# Reshaping a nanobody against nucleoid-associated protein BWX81_00619

The surface this nanobody covers is largely hydrophobic: leucine, isoleucine and phenylalanine side chains spread across helices and an adjoining loop, with a few polar groups among them. It belongs to the nucleoid-associated protein BWX81_00619 from Spirochaetota. All structures and binding outcomes here are computed, not measured.

Target sequence: MDLSNIFDMLKNPQALKMQAEEMQRKINAIRATGQAGGGMVKITLSGNMELLECLISPELSDIKDIPLLQDLIRAAHHDAAEKIKEAIQKEFAGSLGEFSTGIPFGNFPGNFKGTEV

Starting nanobody: EVQLVESGGGLVQPGGSLRLSCAASGRTSGIIAAAWFRQAPGQEREFVAGIILGNGETLYADSVRGRFTNSRDNSKNTLYLQMNSLRAEDTAVYYCAALAFEFFSGGGRFYLSVYWGQGTLVTVSS

Folding the sequences together gives this model.
């Protein structure tokens, strides 16, 4: 997409909708796997944040510390979510080119420089 | 939601200068591009100048190239349009627009949205 097209889209709701739908399809196809406990828990998410798999190692089959398992699941999910954010940013750089660089996905909705939170 | 507020319009003589400001507030981190448009009486709104926020790349309408300059101050979430060598045909209401990515956490959905300010009047008296 070149510069003249992006600014033309500002006045054209149908073109914006079509572009958003195409971007959403690409995002929905993204998969990422996060892990915790050295791989004992693995979680796979889709780009729209749907949980696709949660794999718990048989090495945990006799776990008696349920809070530990819960922590591992939360950590694996966080790891997967961060990878999804990175993959979405990479997809934007590949699909949207010049105008997607510098989007702060780690701060979604993020902050501009100069504001401390 | 993003809110845009333009300021800096006014009455100026031909050959004069004005600097317009567009202050952004709200969820501004999703903004990927911003632009100035203008609308003269009886005309359609036309593109004036734009900037891609990620890489700073700019585009200008031919009618303003060399006379108008886009710039930004990220610490203030503000876009500027420096207008020099103004002419009578530059008389218009000037609008700021922003293109933003929005994320709805409940469904994991991204949207492209356009936000517009209310406009600021620039009059160049002949």
């Amino acid at each position: 997409m070149d510069l003249s097209n992006i600014f033309d889209m500002l006045k054209n709701p149908q073109a914006l909708k079509m572009q958003a739908e195409e971007m959403q399809r690409k995002i929905n196809a993204i998969r990422a796997t996060g892990q915790a406990g050295g791989g004992m828990v693995k979680i796979t998410l889709s780009g729209n944040m749907e949980l696709l798999e949660c794999l718990i190692s048989p090495e945990l089959s006799d776990i008696k510390d349920i809070p530990l398992l819960q922590d591992l699941i939360r950590a694996a999910h966080h790891d997967a979510a961060e990878k999804i954010k990175e993959a979405i940013q990479k997809e934007f750089a590949g699909s949207l080119g010049e105008f997607s660089t510098g989007i702060p996905f780690g701060n979604f909705p993020g902050n501009f420089k100069g504001t401390e939170v | 939601e993003v809110q845009l507020v333009e300021s800096g319009g006014g009455l100026v003589q031909p050959g004069g200068s004005l600097r317009l400001s567009c202050a952004a507030s709200g969820r501004t981190s999703g903004i990927i591009a911003a632009a100035w448009f203008r609308q003269a009486p009886g005309q359609e709104r036309e593109f004036v100048a734009g900037i891609i926020l990620g890489n700073g790349e700019t585009l200008y309408a031919d009618s303003v190239r060399g006379r108008f300059t886009n710039s930004r101050d990220n610490s203030k979430n503000t876009l500027y349009l420096q207008m020099n060598s103004l002419r009578a045909e530059d008389t218009a209401v000037y609008y700021c627009a922003a293109l933003a990515f929005e994320f709805f956490s409940g469904g994991g959905r991204f949207y492209l949205s356009v936000y517009w300010g209310q406009g600021t009047l620039v009059t160049v008296s002949s």

Numbering is sequential along each chain and follows no antibody scheme. Target residues are always labelled as such; all others belong to the binder, which uses its framework and three binding loops, CDR1 to CDR3. Each trial alters the baseline, the best design so far.

## Trial 1: G to S at position 50, G to L at position 54

In CDR2, G50 grazes target F7, and G54 grazes target T101 and G102. Does this variant gain or lose affinity?

Prediction: It loses affinity, and the baseline stays. No reliable pose emerges. Either glycine may provide room or flexibility that the loop needs.

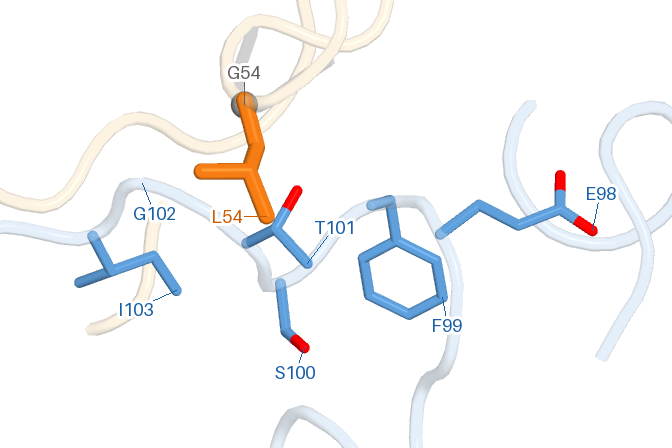
G to L at position 54, overlaid on the earlier pose near target T101 and G102, with the old side chain gray, the new orange and target residues blue. Each close-up shows one of several predicted models, with close polar atoms joined by dashes; the text follows the consensus of the predictions, so the two can differ.

## Trial 2: S to R at position 29, G to Y at position 50, F to L at position 101

S29 in CDR1 brushes the target's loop, G50 grazes target F7, and F101 in CDR3 rests against target F92 and L96. Are these swaps beneficial for engaging the target?

Prediction: No, they are detrimental and are dropped. The variant cannot be placed confidently. Both trials that replace G50 fare worse, but neither isolates it.

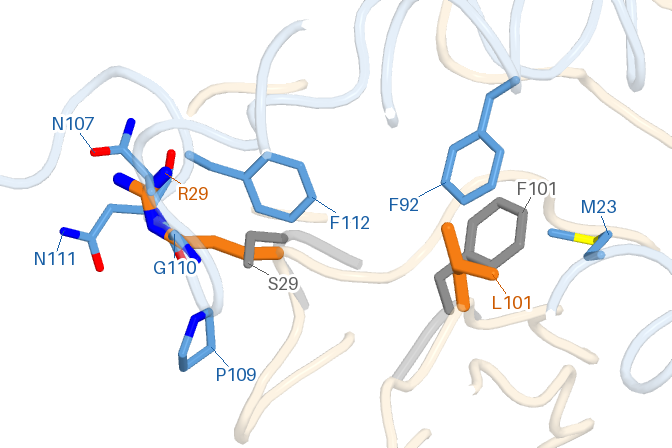
F to L at position 101 and S to R at position 29, overlaid on the earlier pose near target F92 and F112.

## Trial 3: E to Y at position 102

E102 in CDR3 has no stable target contact. Is the tyrosine variant at least as good as the baseline?

Prediction: Yes, it surpasses the baseline and replaces it. Y102 also lacks a stable partner, so direct contacts do not explain the gain. The pose shifts, bringing A33 and L99 against target F99, which may help.

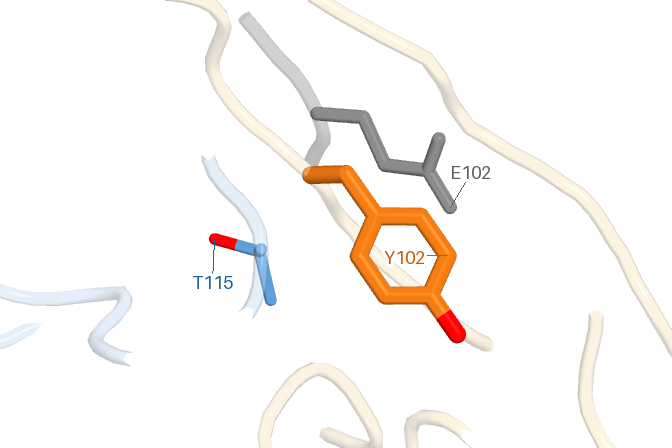
E to Y at position 102, with target T115.

## Trial 4: L to M at position 59, F to Y at position 101

L59 in CDR2 lies against target L3, S4 and F7; F101 contacts target F92, L96 and I103. What binding outcome is expected?

Prediction: Binding probably diminishes, so neither swap is kept. M59 loses target L3, while Y101 trades target L96 and I103 for target F108. Poorer hydrophobic packing at either site could be responsible.

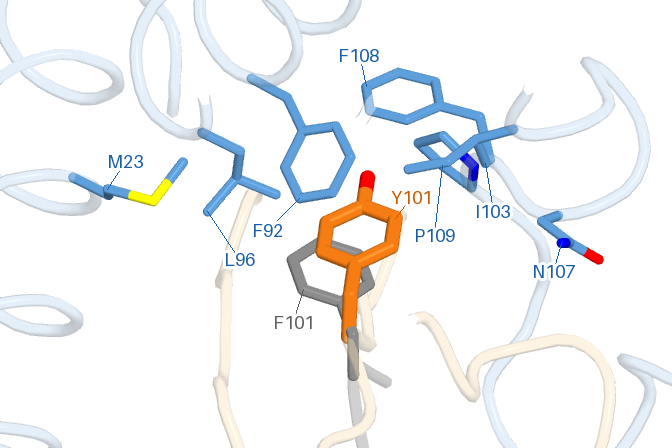
F to Y at position 101, with target F92, L96 and F108.

## Trial 5: S to A at position 105

S105 in CDR3 has no consistent partner. How does removing its hydroxyl affect complex formation?

Prediction: Complex formation is disfavoured, and the baseline stands. A105 only skims target M49 and G106 to F108. The shifted pose separates A33 and L99 from target F99, a possible cause.

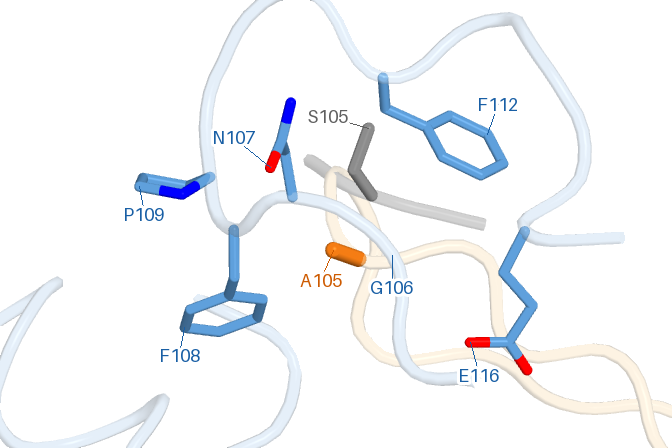
S to A at position 105, with target G106, N107 and F108.

## Trial 6: F to L at position 103

F103 in CDR3 nestles against target F92, F108 and P109. Does leucine raise or lower affinity?

Prediction: It lowers affinity, so F103 stays. L103 meets target I88 and F92 but loses the loop contacts as the pose shifts. The larger aromatic ring probably bridges helix and loop better.

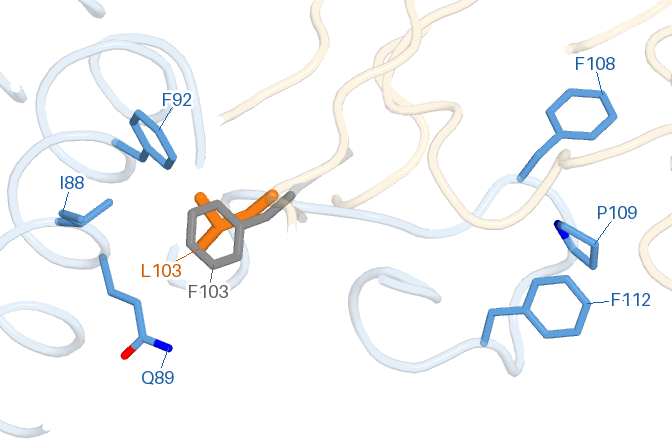
F to L at position 103, with target I88, F92 and F108.

## Trial 7: E to R at position 57, F to D at position 104

E57 in CDR2 sits near target E98, another negative charge. F104 in CDR3 has no stable contact. Does this pair benefit engagement?

Prediction: No, it makes little difference and is not adopted. R57 forms a salt bridge with target E98, and D104 grazes target G110. Packing lost in the shifted pose, including L99 against target F99, may offset the better charge match.

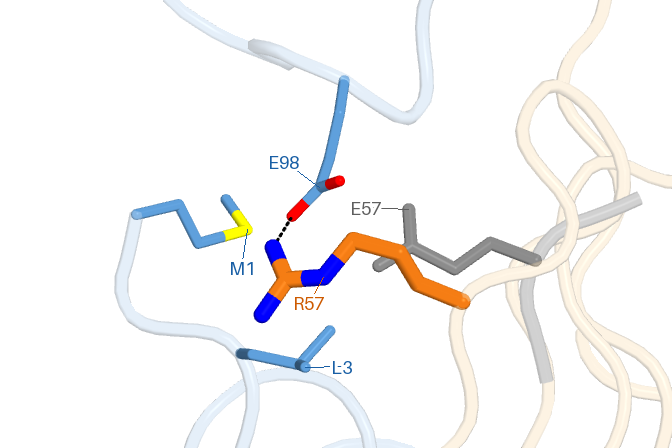
E to R at position 57, with target L3 and E98.

## Trial 8: G to T at position 30, F to A at position 101, S to A at position 105

G30 in CDR1 and S105 lack steady partners, while F101 contacts target F92, L96 and I103. Does this variant at least match the baseline?

Prediction: Yes, it does better, and all three swaps carry forward. T30 meets target F112, A101 retains target I103, and A105 makes a backbone hydrogen bond with target G106. Y102 now reaches target P104 and G106.

Less bulk at 101 may let CDR3 settle along the target's loop, though no swap can take sole credit. Alanine at 105 is unfavourable alone in trial 5, so its effect may depend on its neighbours.

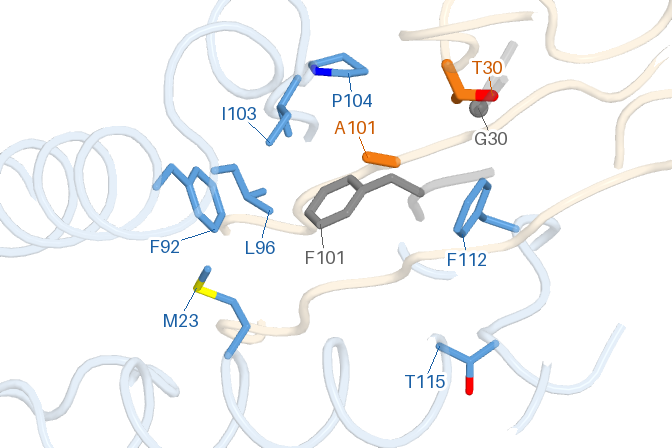
F to A at position 101 and G to T at position 30, with target F92, I103 and F112.

## Trial 9: G to S at position 108, Y to F at position 111

In CDR3, the backbone of G108 hydrogen-bonds to target Q24, and Y111 leans on target F112. What should happen to binding?

Prediction: It probably diminishes greatly, and the pair is dropped. S108 keeps the hydrogen bond, but F111 merely brushes target A20, and Y102 leaves target P104 and G106. Either swap might unseat CDR3.

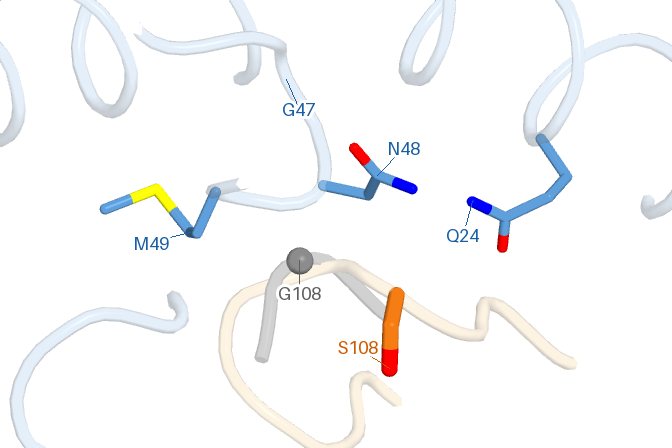
G to S at position 108, with target Q24 and N48.

## Trial 10: T to Y at position 30

T30 rests on target F112. How does a large aromatic residue here affect complex formation?

Prediction: It is disfavoured, so T30 remains. Y30 contacts target P104, while Y102 loses that same partner and other loop contacts. The tyrosines may compete for one patch.

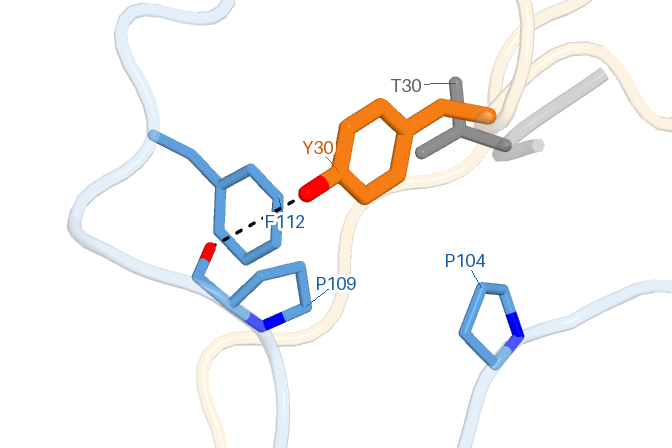
T to Y at position 30, with target P104 and F112.

## Trial 11: Y to L at position 111

Y111 lies against target F112. Does the leucine variant gain or lose affinity?

Prediction: It loses affinity and is set aside. L111 keeps target F112 and adds target P109 and G114, so lost contacts do not explain the result. Aromatic character may matter here.

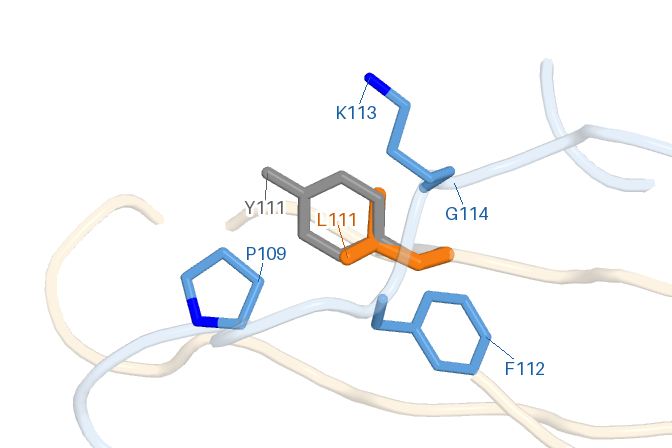
Y to L at position 111, with target P109, F112 and G114.

## Trial 12: A to L at position 105, R to I at position 109, Y to P at position 111

Within CDR3, A105 pairs its backbone with target G106, R109 grazes target Q24, and Y111 contacts target F112. Can these swaps be considered beneficial?

Prediction: No, they are strongly detrimental, and none is kept. No dependable pose is found. Proline could distort the backbone, or leucine could crowd the target's loop, but the effects cannot be separated.

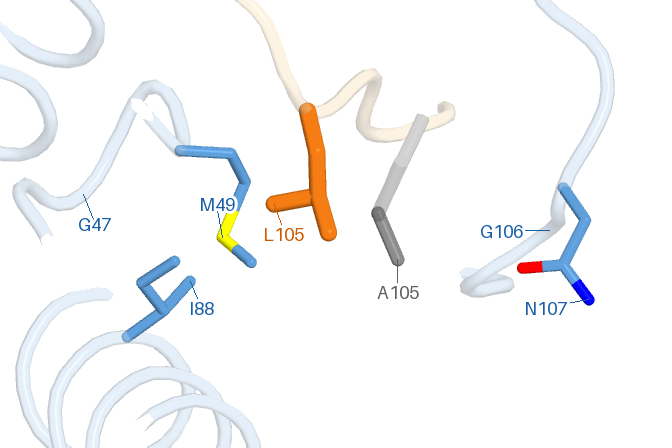
A to L at position 105, overlaid on the earlier pose near target M49 and G106.

## Trial 13: L to F at position 99, G to D at position 107

In CDR3, L99 sits against target L10, and G107 skims target N48 and M49. Does this variant clear the bar set by the baseline?

Prediction: No, it falls far short and is discarded. Its placement is too uncertain to assign contacts. Extra bulk at 99, or added charge and stiffness at 107, may spoil the fit.

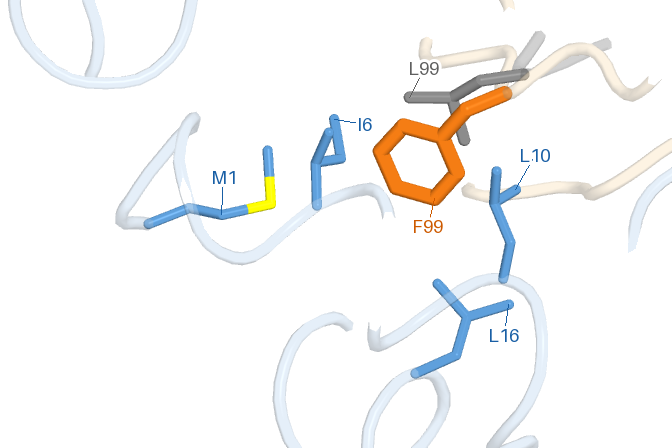
L to F at position 99, with target I6, L10 and L16.

## Trial 14: E to R at position 57, F to D at position 104

E57 still faces the like charge of target E98, while F104 now contacts target N107, F108 and P109. What binding outcome is expected on this baseline?

Prediction: Binding probably improves, and both swaps carry forward. R57 forms a salt bridge with target E98 and touches target L3; D104 has no stable partner. Turning repulsion into attraction plausibly helps, though neither swap is tested alone. The same pair is neutral in trial 7, so the surrounding design matters.

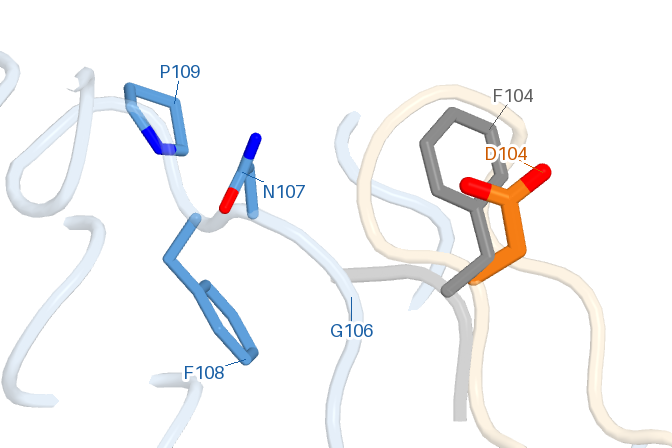
F to D at position 104, with target N107, F108 and P109.

## Trial 15: G to K at position 54, F to N at position 103, A to S at position 105

G54 grazes target T101, and A105 touches target F108. F103 sits among target I27, I88, F92 and F105, its backbone hydrogen-bonded to target P104 and G106. How does complex formation respond?

Prediction: It is strongly disfavoured, and the baseline holds. K54 meets target T101, and S105 only brushes target G106. N103 keeps the backbone bonds but loses target I27, I88 and F92. A small polar side chain probably suits that hydrophobic cluster poorly, although the other swaps may contribute.

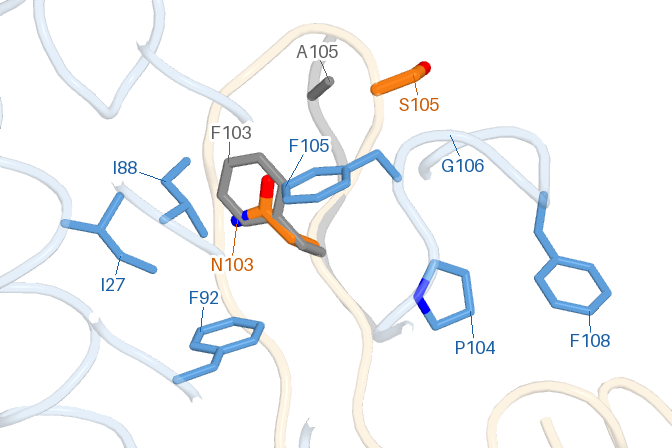
F to N at position 103 and A to S at position 105, with target I27, I88, F92 and F108.

## Trial 16: A to T at position 101, Y to N at position 102

A101 contacts target I103, and Y102 covers target P104 and G106. Is affinity gained or lost?

Prediction: It is lost, so both swaps are dropped. T101 keeps its partner, but N102 has none, and neighbouring F103 loses its backbone bonds. A ring at 102 may help align CDR3, though threonine's added bulk could also interfere.

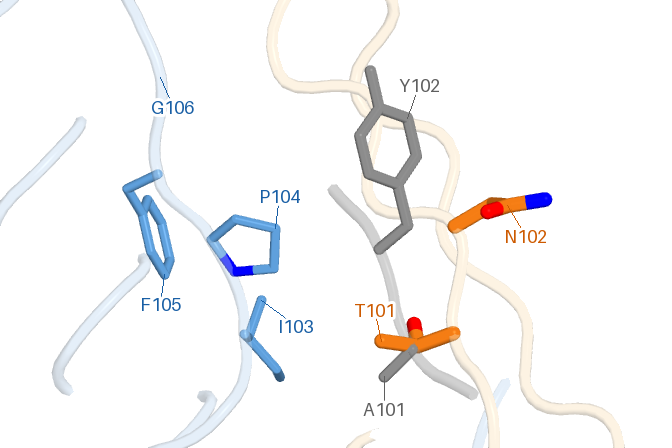
Y to N at position 102 and A to T at position 101, with target I103, P104 and G106.

## Trial 17: I to T at position 52, Y to F at position 102

I52 in CDR2 touches target L3, E98 and F99; Y102 lies on target P104 and G106. Do these swaps benefit engagement?

Prediction: No, they are roughly neutral, and the baseline stays. T52 retains only target F99, while F102 adds target F105 and F108. The tyrosine hydroxyl may be dispensable, or a gain at one site may mask a loss at the other.

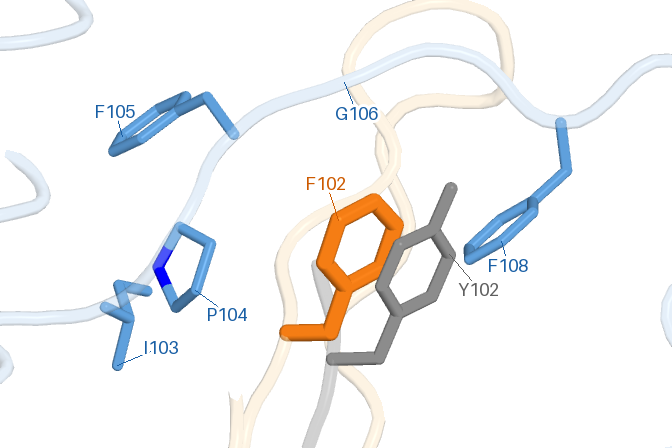
Y to F at position 102, with target P104, F105, G106 and F108.

## Trial 18: N to A at position 55, G to Y at position 108

N55 in CDR2 hydrogen-bonds to target E98, as the G108 backbone does to target Q24. Is this variant at least as good as the baseline?

Prediction: No, it falls far short and is not kept. The A55 backbone bonds to target T101. Y108 retains target Q24 and adds target P109, but F103 loses target I27 and I88. Bulk at 108 may displace CDR3, and losing the asparagine's bond may also cost.

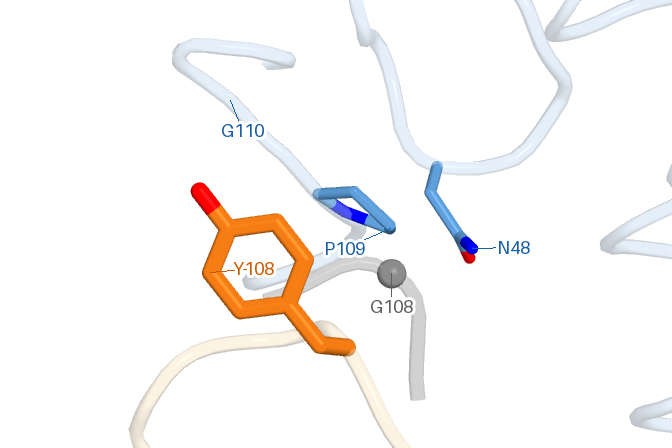
G to Y at position 108, with target N48 and P109.

## The resulting design and what the target wants

The best design comes from trial 14. It carries G to T at position 30, E to R at 57, F to A at 101, E to Y at 102, F to D at 104 and S to A at 105. It is predicted to bind far better than the start, with moderate confidence in the modelled interface.

Final nanobody: EVQLVESGGGLVQPGGSLRLSCAASGRTSTIIAAAWFRQAPGQEREFVAGIILGNGRTLYADSVRGRFTNSRDNSKNTLYLQMNSLRAEDTAVYYCAALAAYFDAGGGRFYLSVYWGQGTLVTVSS

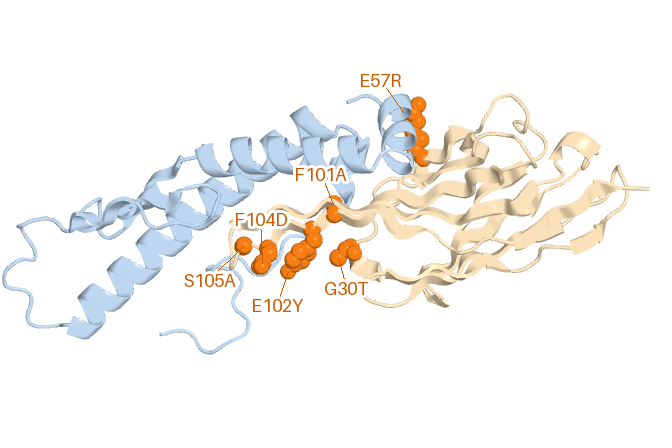
The whole final complex, with the target pale blue, the binder pale orange and side chains that differ from the start as orange spheres.

The predictions favour broad hydrophobic coverage. F37, F47, L59, L99 and V114 cover the patch around target F7 and L10, while I32, A33 and I52 surround target F99. Phenylalanine at 103 joins F110 against target I27 and F92.

Along the target's loop, the favoured combination is alanine at 101 and 105 with an aromatic ring at 102. The best design also places a positive side chain at 57 opposite target E98, and makes backbone hydrogen bonds to target Q24, P104 and G106.

The predictions argue against leucine at 103 or 111 and tyrosine at 30. Replacing the glycines at 50, 54, 107 or 108 also looks risky, though that evidence comes only from combined swaps.